Swapping side chains on a minibinder for a helix-turn-helix protein

The target is a helix-turn-helix domain protein from the bacterial family Streptomycetaceae. The site of interest is a long helical stretch and the loops beside it.

Target sequence: MASQRKDHLPSETHLTDPRALRAYTHPTRMTLVGLLRARGPFTATQAAELTGESVASCSYHLRMLAKYGLVEQAGGGQGREKPWRATAAYTVWPDHSDDPDVAAASAALSTAVAEHYFERVTRAIETRHTLPLEWQEAEQFGDSLVYLTAEELTELREQMLELVSRFEVRNADPALRPEGARLVEVLRIAFAARSGPGSAADTTDSHDTTTSDDTSSPADTTASADTTASADTTASDDTSSPGGTSSPADAGGGT

Starting binder: SYELSPESREKIRRVRQRWREWRERQRRAGADGPDAAAEAASFLAEMMRAALRIFRNDMEAQQ

A model of the two together, with the target as the first chain:
């Protein structure tokens, strides 16, 4: 009985098929899944309004997502067009695989998701001044460098998820949203430091690399896909094309 | 409310441009798979830290 209601939807969709991974690794499709999680259900016409894409493009992408179980058509709907909904709150994919095709597709998705977040974070910094002052003071942009064991990093990951997950019921039910609530993107990213591009070929010792179980931490990449697309609903300054844009980002000051 | 200085906005723009140019070179070179993704993740993390540093330094300079 309780498992039949929407408030008990599965929290995660697991992608292990390389074709599903590649299907999700498209900027428009990542954006659509995030919008459906935060503001769904909606029709392809409404998706076009939210993304600035054509109705035909959104319809095609929604069907591709449905083929791999990331979205589904909802019943009911007004008029001739049925709305779409996300099938889960999060997308999960492997960090490592012995199958080279899965490993390549997973790596491509992880990179695309990280680039999507980079574009959104830098845009949020640039537009922070457009928010009311109380929101500017509440927002956080920062990073830390800490020494952890793999077990401690796992515990940190779990604690970060727990802090956020209590608010997830509000996504499906607008009546649970307090007055004045805004959609907030929370990025949960923590990883062992590695050498950067262009560094001399170092051994793994100098970069704090643990070779055991790097592939057992799917959460390092999985939580990222579901919340980033929600900010696209403010829409007109959209950075939703991380993969299609060929311009590199500038680094401030030092190279 | 604080708006980034023109200098800091330009620095953020340059960080995004460096990433995009690097990614395009990787794509043109046909690099793929886990090694290419690890290299990309490392460079992107470096670009993210640079952006956060630019923001922090700008906020301190404006106080």
């Amino acid at each position: 009985m309780a498992s039949q209601r929407k408030d008990h939807l599965p929290s995660e969709t697991h992608l292990t098929d390389p074709r599903a991974l590649r299907a999700y690794t498209h900027p428009t499709r990542m954006t659509l899944v995030g919008l459906l999680r935060a503001r769904g259900p909606f029709t392809a016409t409404q998706a076009a309004e939210l993304t600035g894409e054509s109705v035909a493009s959104c319809s095609y992408h929604l069907r591709m997502l449905a083929k791999y179980g990331l979205v589904e058509q909802a019943g009911g709907g007004q008029g001739r067009e049925k709305p779409w909904r996300a099938t889960a709150a999060y997308t999960v994919w492997p960090d490592h695989s012995d199958d080279p095709d899965v490993a390549a597709a997973s790596a491509a998705l992880s990179t695309a998701v990280a680039e999507h977040y980079f574009e959104r974070v830098t845009r949020a910094i640039e537009t922070r001044h457009t928010l009311p002052l109380e929101w500017q003071e509440a927002e956080q942009f920062g990073d830390s460098l800490v020494y952890l064991t793999a077990e401690e990093l796992t515990e940190l990951r779990e604690q970060m998820l727990e802090l956020v997950s209590r608010f997830e019921v509000r996504n499906a039910d607008p009546a649970l949203r307090p007055e004045g609530a805004r959609l907030v993107e929370v990025l949960r990213i923590a990883f062992a430091a590695r050498s950067g591009p262009g560094s001399a070929a170092d051994t793994t010792d100098s970069h704090d690399t643990t070779t055991s179980d790097d592939t057992s931490s799917p959460a390092d990449t999985t939580a990222s896909a579901d919340t980033t697309a929600s900010a696209d609903t403010t829409a007109s300054d959209d950075t939703s094309s991380p993969g299609g844009t060929s311009s590199p980002a500038d680094a401030g000051g030092g190279t | 409310s604080y708006e980034l200085s023109p200098e800091s906005r330009e620095k953020i723009r340059r960080v995004r441009q460096r990433w995009r140019e690097w990614r395009e070179r990787q794509r043109r070179a046909g690099a793929d798979g886990p090694d290419a993704a690890a290299e990309a993740a490392s460079f992107l993390a470096e670009m993210m830290r640079a952006a956060l540093r630019i923001f922090r330094n700008d906020m301190e300079a404006q106080q």

The 63-residue binder began with two helices. The first lay against the target's Glu115, Phe118, Glu119, Thr122 and Glu126, while the second ran from the target's Ala103 to its loop at Phe141, Gly142 and Asp143. Each new design was made by swapping binder residues in the best design so far. All structures and binding outcomes here came from a prediction model, and none was measured.

1. The first design combined Glu3 to Arg, Arg18 to Glu, Ser42 to Glu and Ala51 to Val. Glu3 had rested on the target's His129, Ser42 and Ala51 had only grazed the target, and Arg18 had no lasting contact. Against the starting binder, this design ranked higher for predicted binding, and all four swaps were kept. In a shifted pose, Arg3 hydrogen-bonded to His129 and Val51 packed against the target's Phe118, while neither new glutamate made steady contact. Either gain may have helped, but no swap could be credited alone.

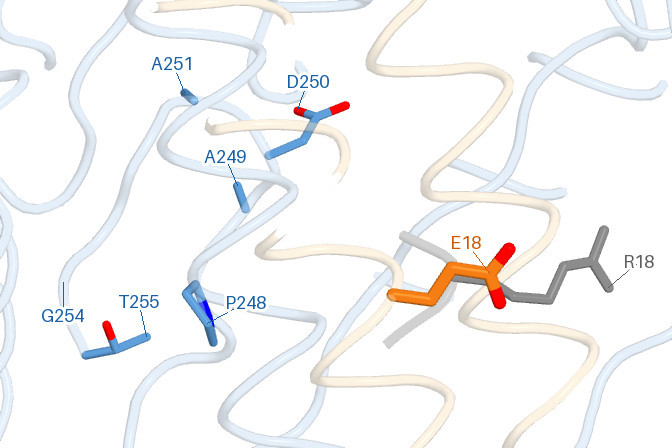
Arg18 to Glu near the target's Pro248, Ala249 and Asp250, with the old side chain gray, the new one orange and target residues blue. Each close-up shows one of several predicted models, with close polar atoms joined by dashes; only those that persist from model to model count as bonds in the text.

2. Next came Arg3 to Asn, Leu44 to Phe, Arg56 to Gln and Met59 to Phe. Arg3 had bonded to the target's His129 and Leu44 had nestled against its Ala114, Glu115 and Phe118, while the other two made glancing contacts. Together, the swaps greatly weakened predicted binding. No reliable pose emerged, so crowding at position 44 was only one possible cause.

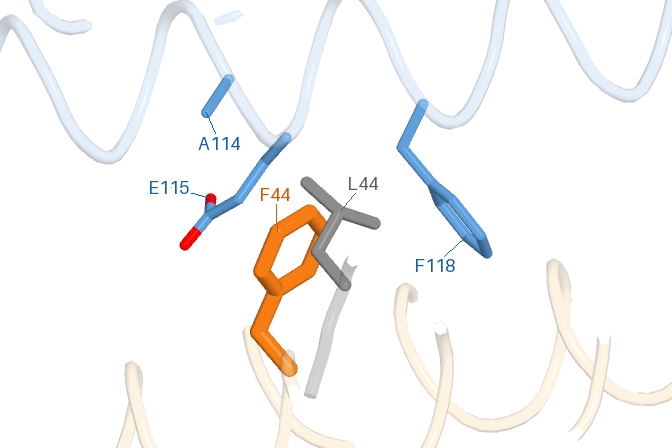
Leu44 to Phe beside the target's Ala114, Glu115 and Phe118.

3. Consider Tyr2 to Phe, Leu4 to Arg, Arg49 to Leu and Leu52 to Phe. On the target, Tyr2's backbone had bonded to Gln136, Leu4 had touched Ile125, Arg49 had paired with Asp143, and Leu52 had covered Phe141 through Asp143. Predicted affinity fell far below that of the best design so far. The binder moved, Phe2 and Leu49 lacked steady contacts, Arg4 met His129, and Phe52 retained only Phe141. Losing the salt bridge and the nonpolar contact with Ile125 plausibly contributed.

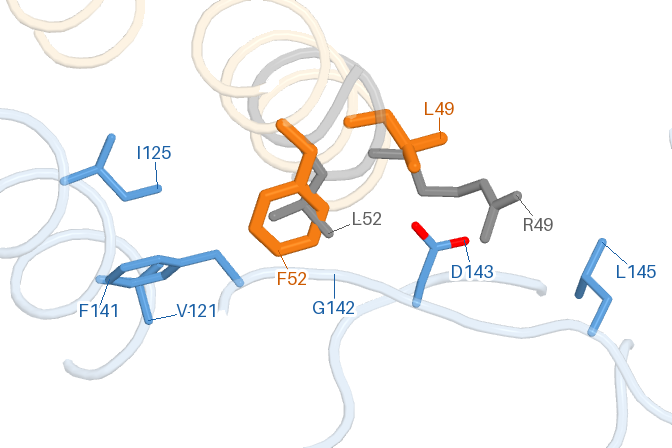
Leu52 to Phe and Arg49 to Leu near the target's Phe141, Asp143 and Leu145.

4. This design tried Arg13 to His and Gly33 to Val. Arg13 had no regular partner, and Gly33 had brushed the target's Ala104 and Ala107. Were the binder to take on both, the predicted result would be a loss of binding. Val33 packed against Ala104, and His13 found no partner. Glycine allows backbone angles that valine resists, so strain in the binder's loop may have outweighed the added contact.

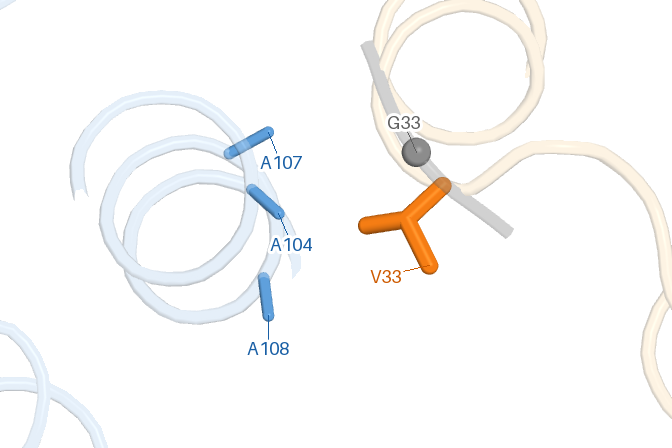
Gly33 to Val near the target's Ala104, Ala107 and Ala108, with the old binder laid onto the new pose.

5. Arg3 to Val replaced just the loop residue that lay on and hydrogen-bonded to the target's His129. Benchmarked against the best design so far, it ranked lower for predicted binding. The pose shifted, and valine still touched His129 but could not bond to it through its side chain. A long, polar residue seemed to suit this spot better.

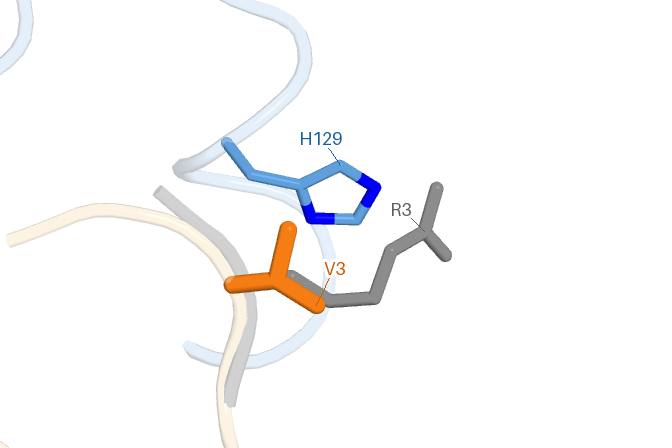
Arg3 to Val beside the target's His129, with the old binder laid onto the new pose.

6. Trp19 to Tyr came with Ala41 to Leu. Trp19 had hydrogen-bonded to the target's Glu115 and leaned on Phe118, while Ala41 had no steady contact. The pair strengthened predicted binding and was carried forward. Tyr19 kept the bond to Glu115 but left Phe118, and Leu41 just reached the target's Ser110, Thr111 and Ala114. The binder also moved, easing its Arg16 away from the target's like-charged Arg123. That relief may have helped, though design 5 had shown it too.

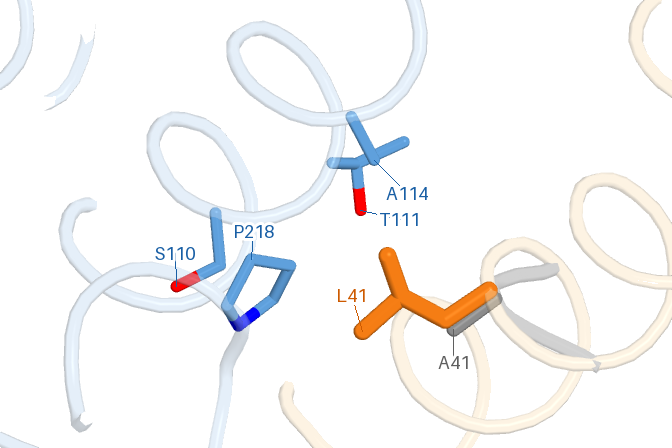
Ala41 to Leu near the target's Ser110, Thr111 and Ala114, with the old binder laid onto the new pose.

7. Take Arg20 to Tyr with Ala50 to His. Arg20 had formed a salt bridge with the target's Glu119, and Ala50 had no steady partner. Predicted affinity was neither clearly raised nor lowered, and neither swap was kept. Tyr20 hydrogen-bonded to and packed against Glu119, while His50 stayed free. As the pose adjusted, the binder's Arg16 lost its bridge to the target's Glu126 and its Met59 reached the target's Arg128, so gains and losses may have cancelled.

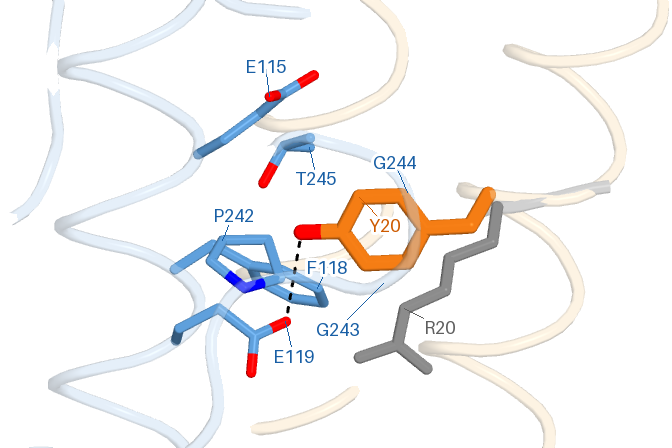
Arg20 to Tyr near the target's Glu115, Phe118 and Glu119.

8. Leu52 to Phe returned on its own, at a residue touching the target's Phe141 and Asp143. Adopting it would leave predicted binding about the same, so leucine stayed. In a shifted pose, the ring also reached the target's Val121, Ile125 and Gly142. There was evidently room for it without benefit, which suggested that other swaps had driven the drop in design 3.

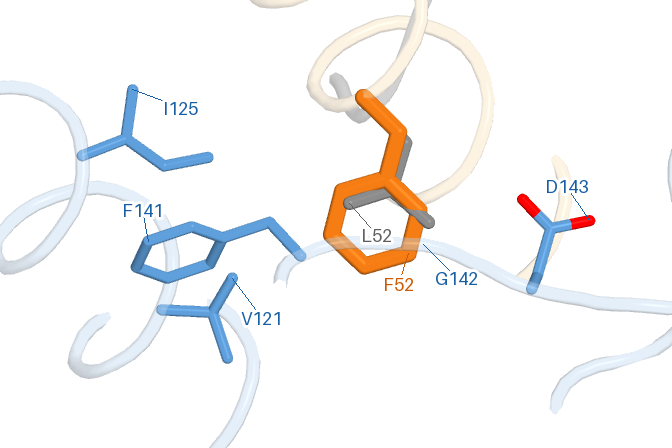
Leu52 to Phe among the target's Val121, Ile125, Phe141, Gly142 and Asp143.

9. This design joined Arg3 to Asn, Glu10 to Asp, Glu42 to Arg and Val51 to Tyr. Arg3 had bonded to the target's His129 and Val51 had pressed on its Phe118, while Glu10 and Glu42 made little or no contact. It ranked far below the best design so far for predicted binding. The model could not place it with confidence. Tyrosine may have been too bulky for position 51, though the other swaps could also have contributed.

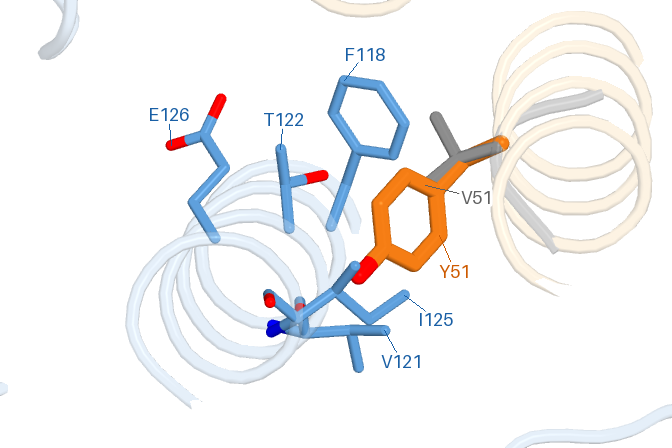
Val51 to Tyr near the target's Phe118, Val121 and Ile125, with the variant laid onto the earlier design's pose.

10. Gln17 to Asn and Ala50 to Ser changed two residues without steady target contacts. The swaps left predicted binding essentially as it was and were set aside. Neither new residue engaged the target, which probably explained the tolerance, although a shift took the binder's Arg16 off the target's Phe118.

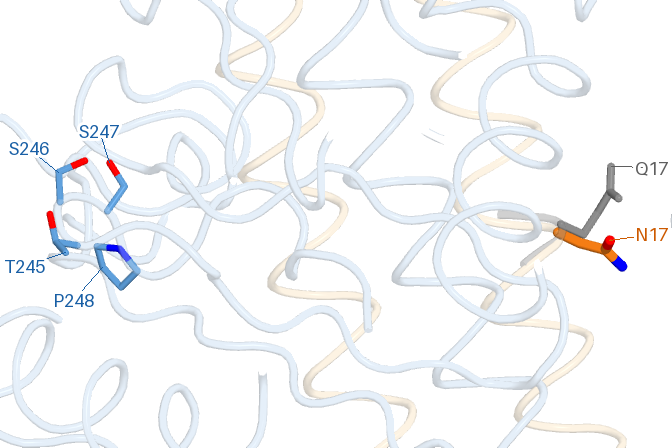
Gln17 to Asn near the target's Thr245, Ser246, Ser247 and Pro248.

11. Consider Arg16 to His, Glu18 to Asn, Arg49 to Gly and Ile54 to Gly. Arg16 had bridged the target's Glu119 and Glu126, Arg49 had skimmed its Asp143 and Leu145, and the others had no steady contact. Predicted affinity was lowered. The binder shifted, and His16 hydrogen-bonded to the target's Thr122 but formed neither salt bridge. Lost charge pairing was a plausible cause, as was loosening the binder's second helix with two glycines.

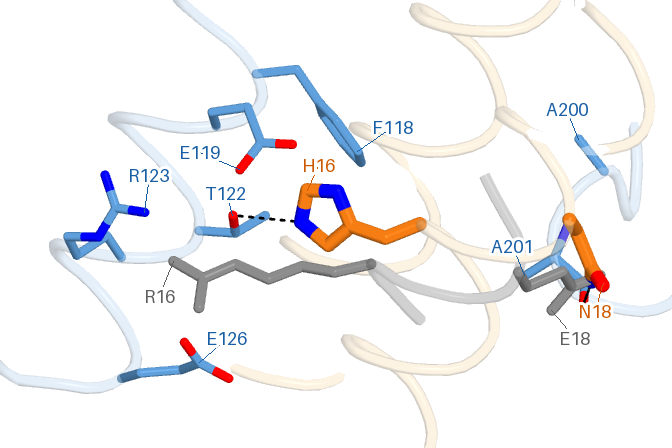
Arg16 to His and Glu18 to Asn near the target's Phe118, Glu119, Thr122 and Glu126.

12. Ala38 to Asp put a charge on the second helix, where alanine had no lasting target contact. The expected result would be no real change in binding, so alanine remained. The pose moved, but Asp38 found no partner either, presumably leaving its charge in water.

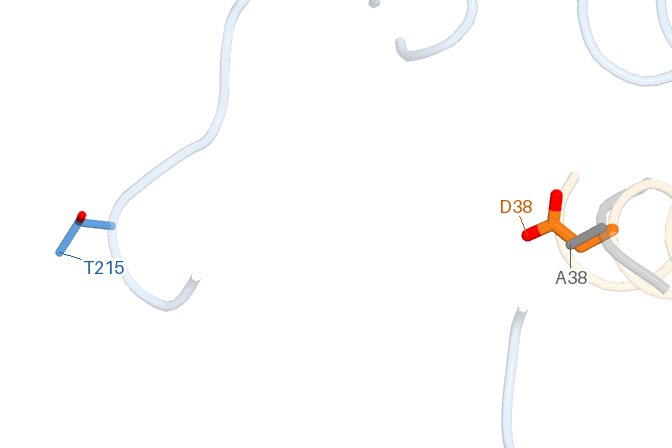
Ala38 to Asp near the target's Thr215.

13. Trp22 to Phe shrank a ring on the first helix that had no steady target contact. Compared with the best design so far, it ranked higher for predicted binding and was kept. Phe22 stayed clear of the target too. In the new pose, the binder's Val15 met the target's Phe118 as Arg16 left it, and Arg3 lost its hydrogen bond to the target's His129. These contacts did not explain the gain, which may have come from packing within the binder.

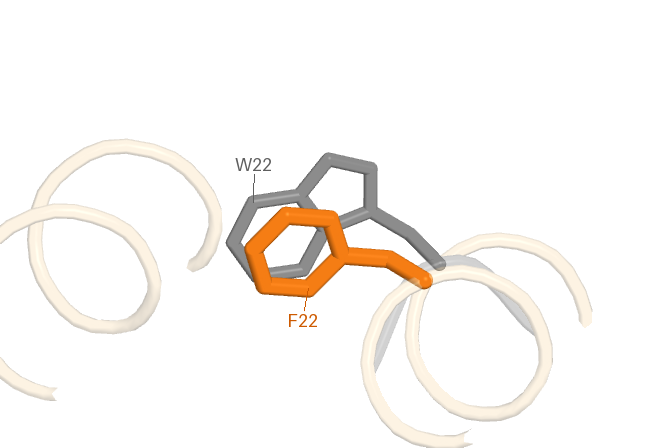
Trp22 to Phe, with no target residue close enough to be drawn.

14. Met47 to Glu changed a second-helix residue lying against the target's Phe118. The swap weakened predicted binding. Glu47 still touched the ring, but the binder's Val15 lost contact with it as Arg16 regained it. A carboxylate is costly to remove from water, so it probably suited this oily surface less than methionine did.

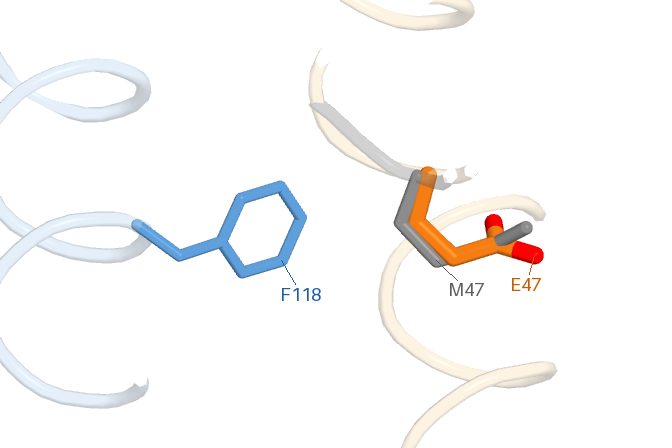
Met47 to Glu beside the target's Phe118.

15. Now take Glu42 to Asp and Met48 to Phe. Glu42 had by then formed a salt bridge with the target's Arg194, and Met48 had touched its Phe118 and Val121. Predicted affinity hardly moved, and neither swap was retained. The shorter Asp42 only grazed Arg194, while Phe48 kept methionine's partners and added the target's Tyr117. Extra packing may have offset the lost bridge, or neither mattered much.

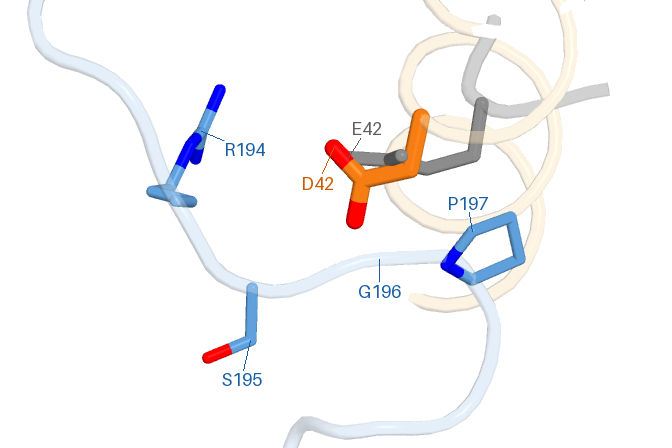
Glu42 to Asp near the target's Arg194, Ser195, Gly196 and Pro197.

16. Leu44 to His was paired with Arg49 to Asn. On the target, Leu44 had sat against Ala114, Glu115 and Phe118, and Arg49 had bridged to Asp143 while touching Leu145. Taking on both would bring a large predicted loss of binding. No dependable pose was found. Either a ring in leucine's place or the missing positive charge could have been responsible.

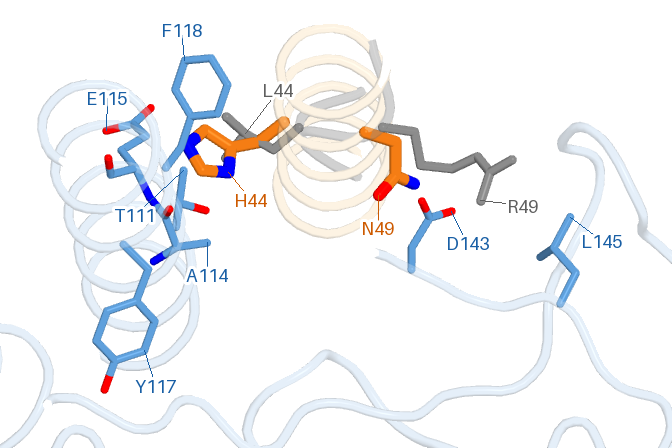
Leu44 to His and Arg49 to Asn near the target's Ala114, Phe118 and Asp143, with the variant laid onto the earlier design's pose.

17. This design brought Tyr2 to Asn, Arg3 to Ser, Arg23 to Tyr and Leu41 to Ile. On the target, Tyr2 had brushed His129 and Gln136, Arg3 had lain on His129, Arg23 had bridged to Glu115, and Leu41 had touched Ser110. It ranked far lower for predicted binding than the best design so far. In an altered pose, Asn2 bonded to Gln136 and Ile41 added Thr111, but Ser3 and Tyr23 scarcely reached their old partners. Losing the two arginines probably outweighed the new contacts.

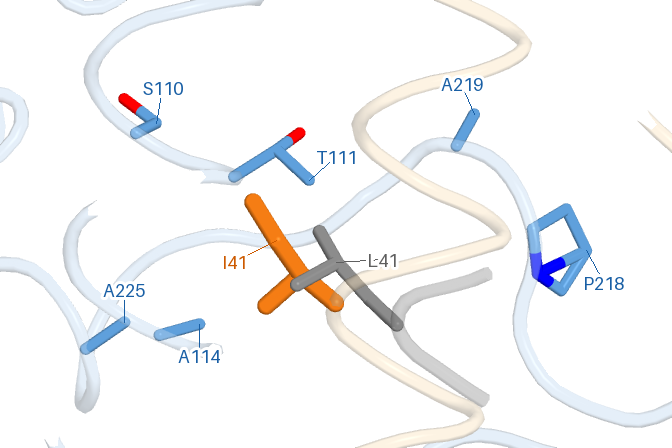
Leu41 to Ile near the target's Ser110, Thr111 and Ala114.

18. Pro34 to Arg, Ala40 to Leu, Val51 to Ile and Leu52 to Ala were tried together. On the target, Pro34 had met Ala103, Ala40 had grazed Thr111, Val51 had touched Phe118, and Leu52 had covered Phe141 through Asp143. The swaps sharply weakened predicted binding, leaving no trustworthy pose. Alanine may have left a gap at position 52, where leucine and phenylalanine had both fitted, but no single cause was isolated.

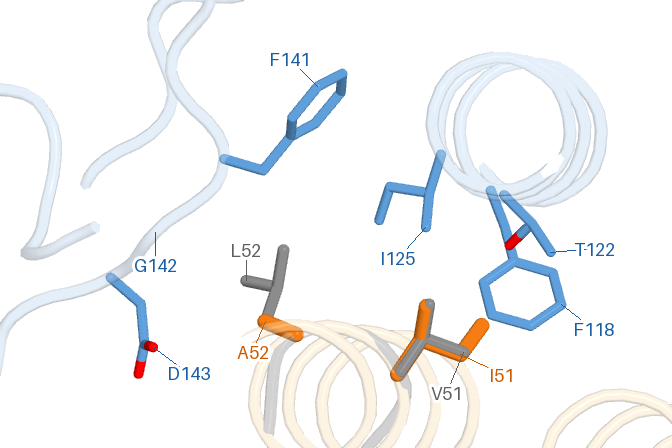
Leu52 to Ala and Val51 to Ile near the target's Phe118, Ile125 and Phe141, with the variant laid onto the earlier design's pose.

Design 13 was the best overall, with a confidently modelled interface and far better predicted binding than the start. It carried Glu3 to Arg, Arg18 to Glu, Trp19 to Tyr, Trp22 to Phe, Ala41 to Leu, Ser42 to Glu and Ala51 to Val.

Final binder: SYRLSPESREKIRRVRQEYREFRERQRRAGADGPDAAAEALEFLAEMMRAVLRIFRNDMEAQQ

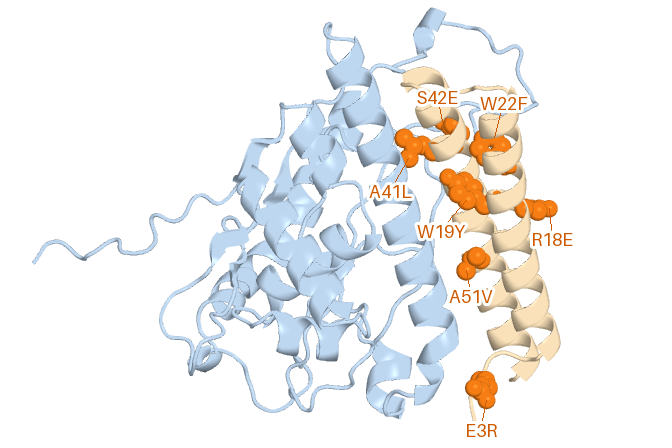
The final complex, with the target pale blue, the binder pale orange and side chains that differ from the start as orange spheres.

For this target, the predictions favored a nonpolar cluster around its Phe118, supplied by the binder's Val15, Leu44, Met47, Met48 and Val51. The binder's Leu52 and Phe55 extended that surface to the target's Phe141, and Leu4 covered its Ile125. Phenylalanine was tolerated at binder positions 48 and 52 without a gain, and it beat tryptophan at 22, away from the interface.

Around that core, the favored design answered the target's acids with arginines: Arg16 for Glu119 and Glu126, Arg23 for Glu115, and Arg49 for Asp143. The binder's Tyr19 also bonded to Glu115, and its long Arg3 lay on the target's His129, though a hydrogen bond there was not essential.

The clearest things to avoid, according to the predictions, were a negative charge at binder position 47 and valine at 3. Rings at 44, larger residues at 51, alanine at 52, valine at 33 and removal of the arginines at 16, 23 or 49 also looked risky, but each was tested only alongside other swaps.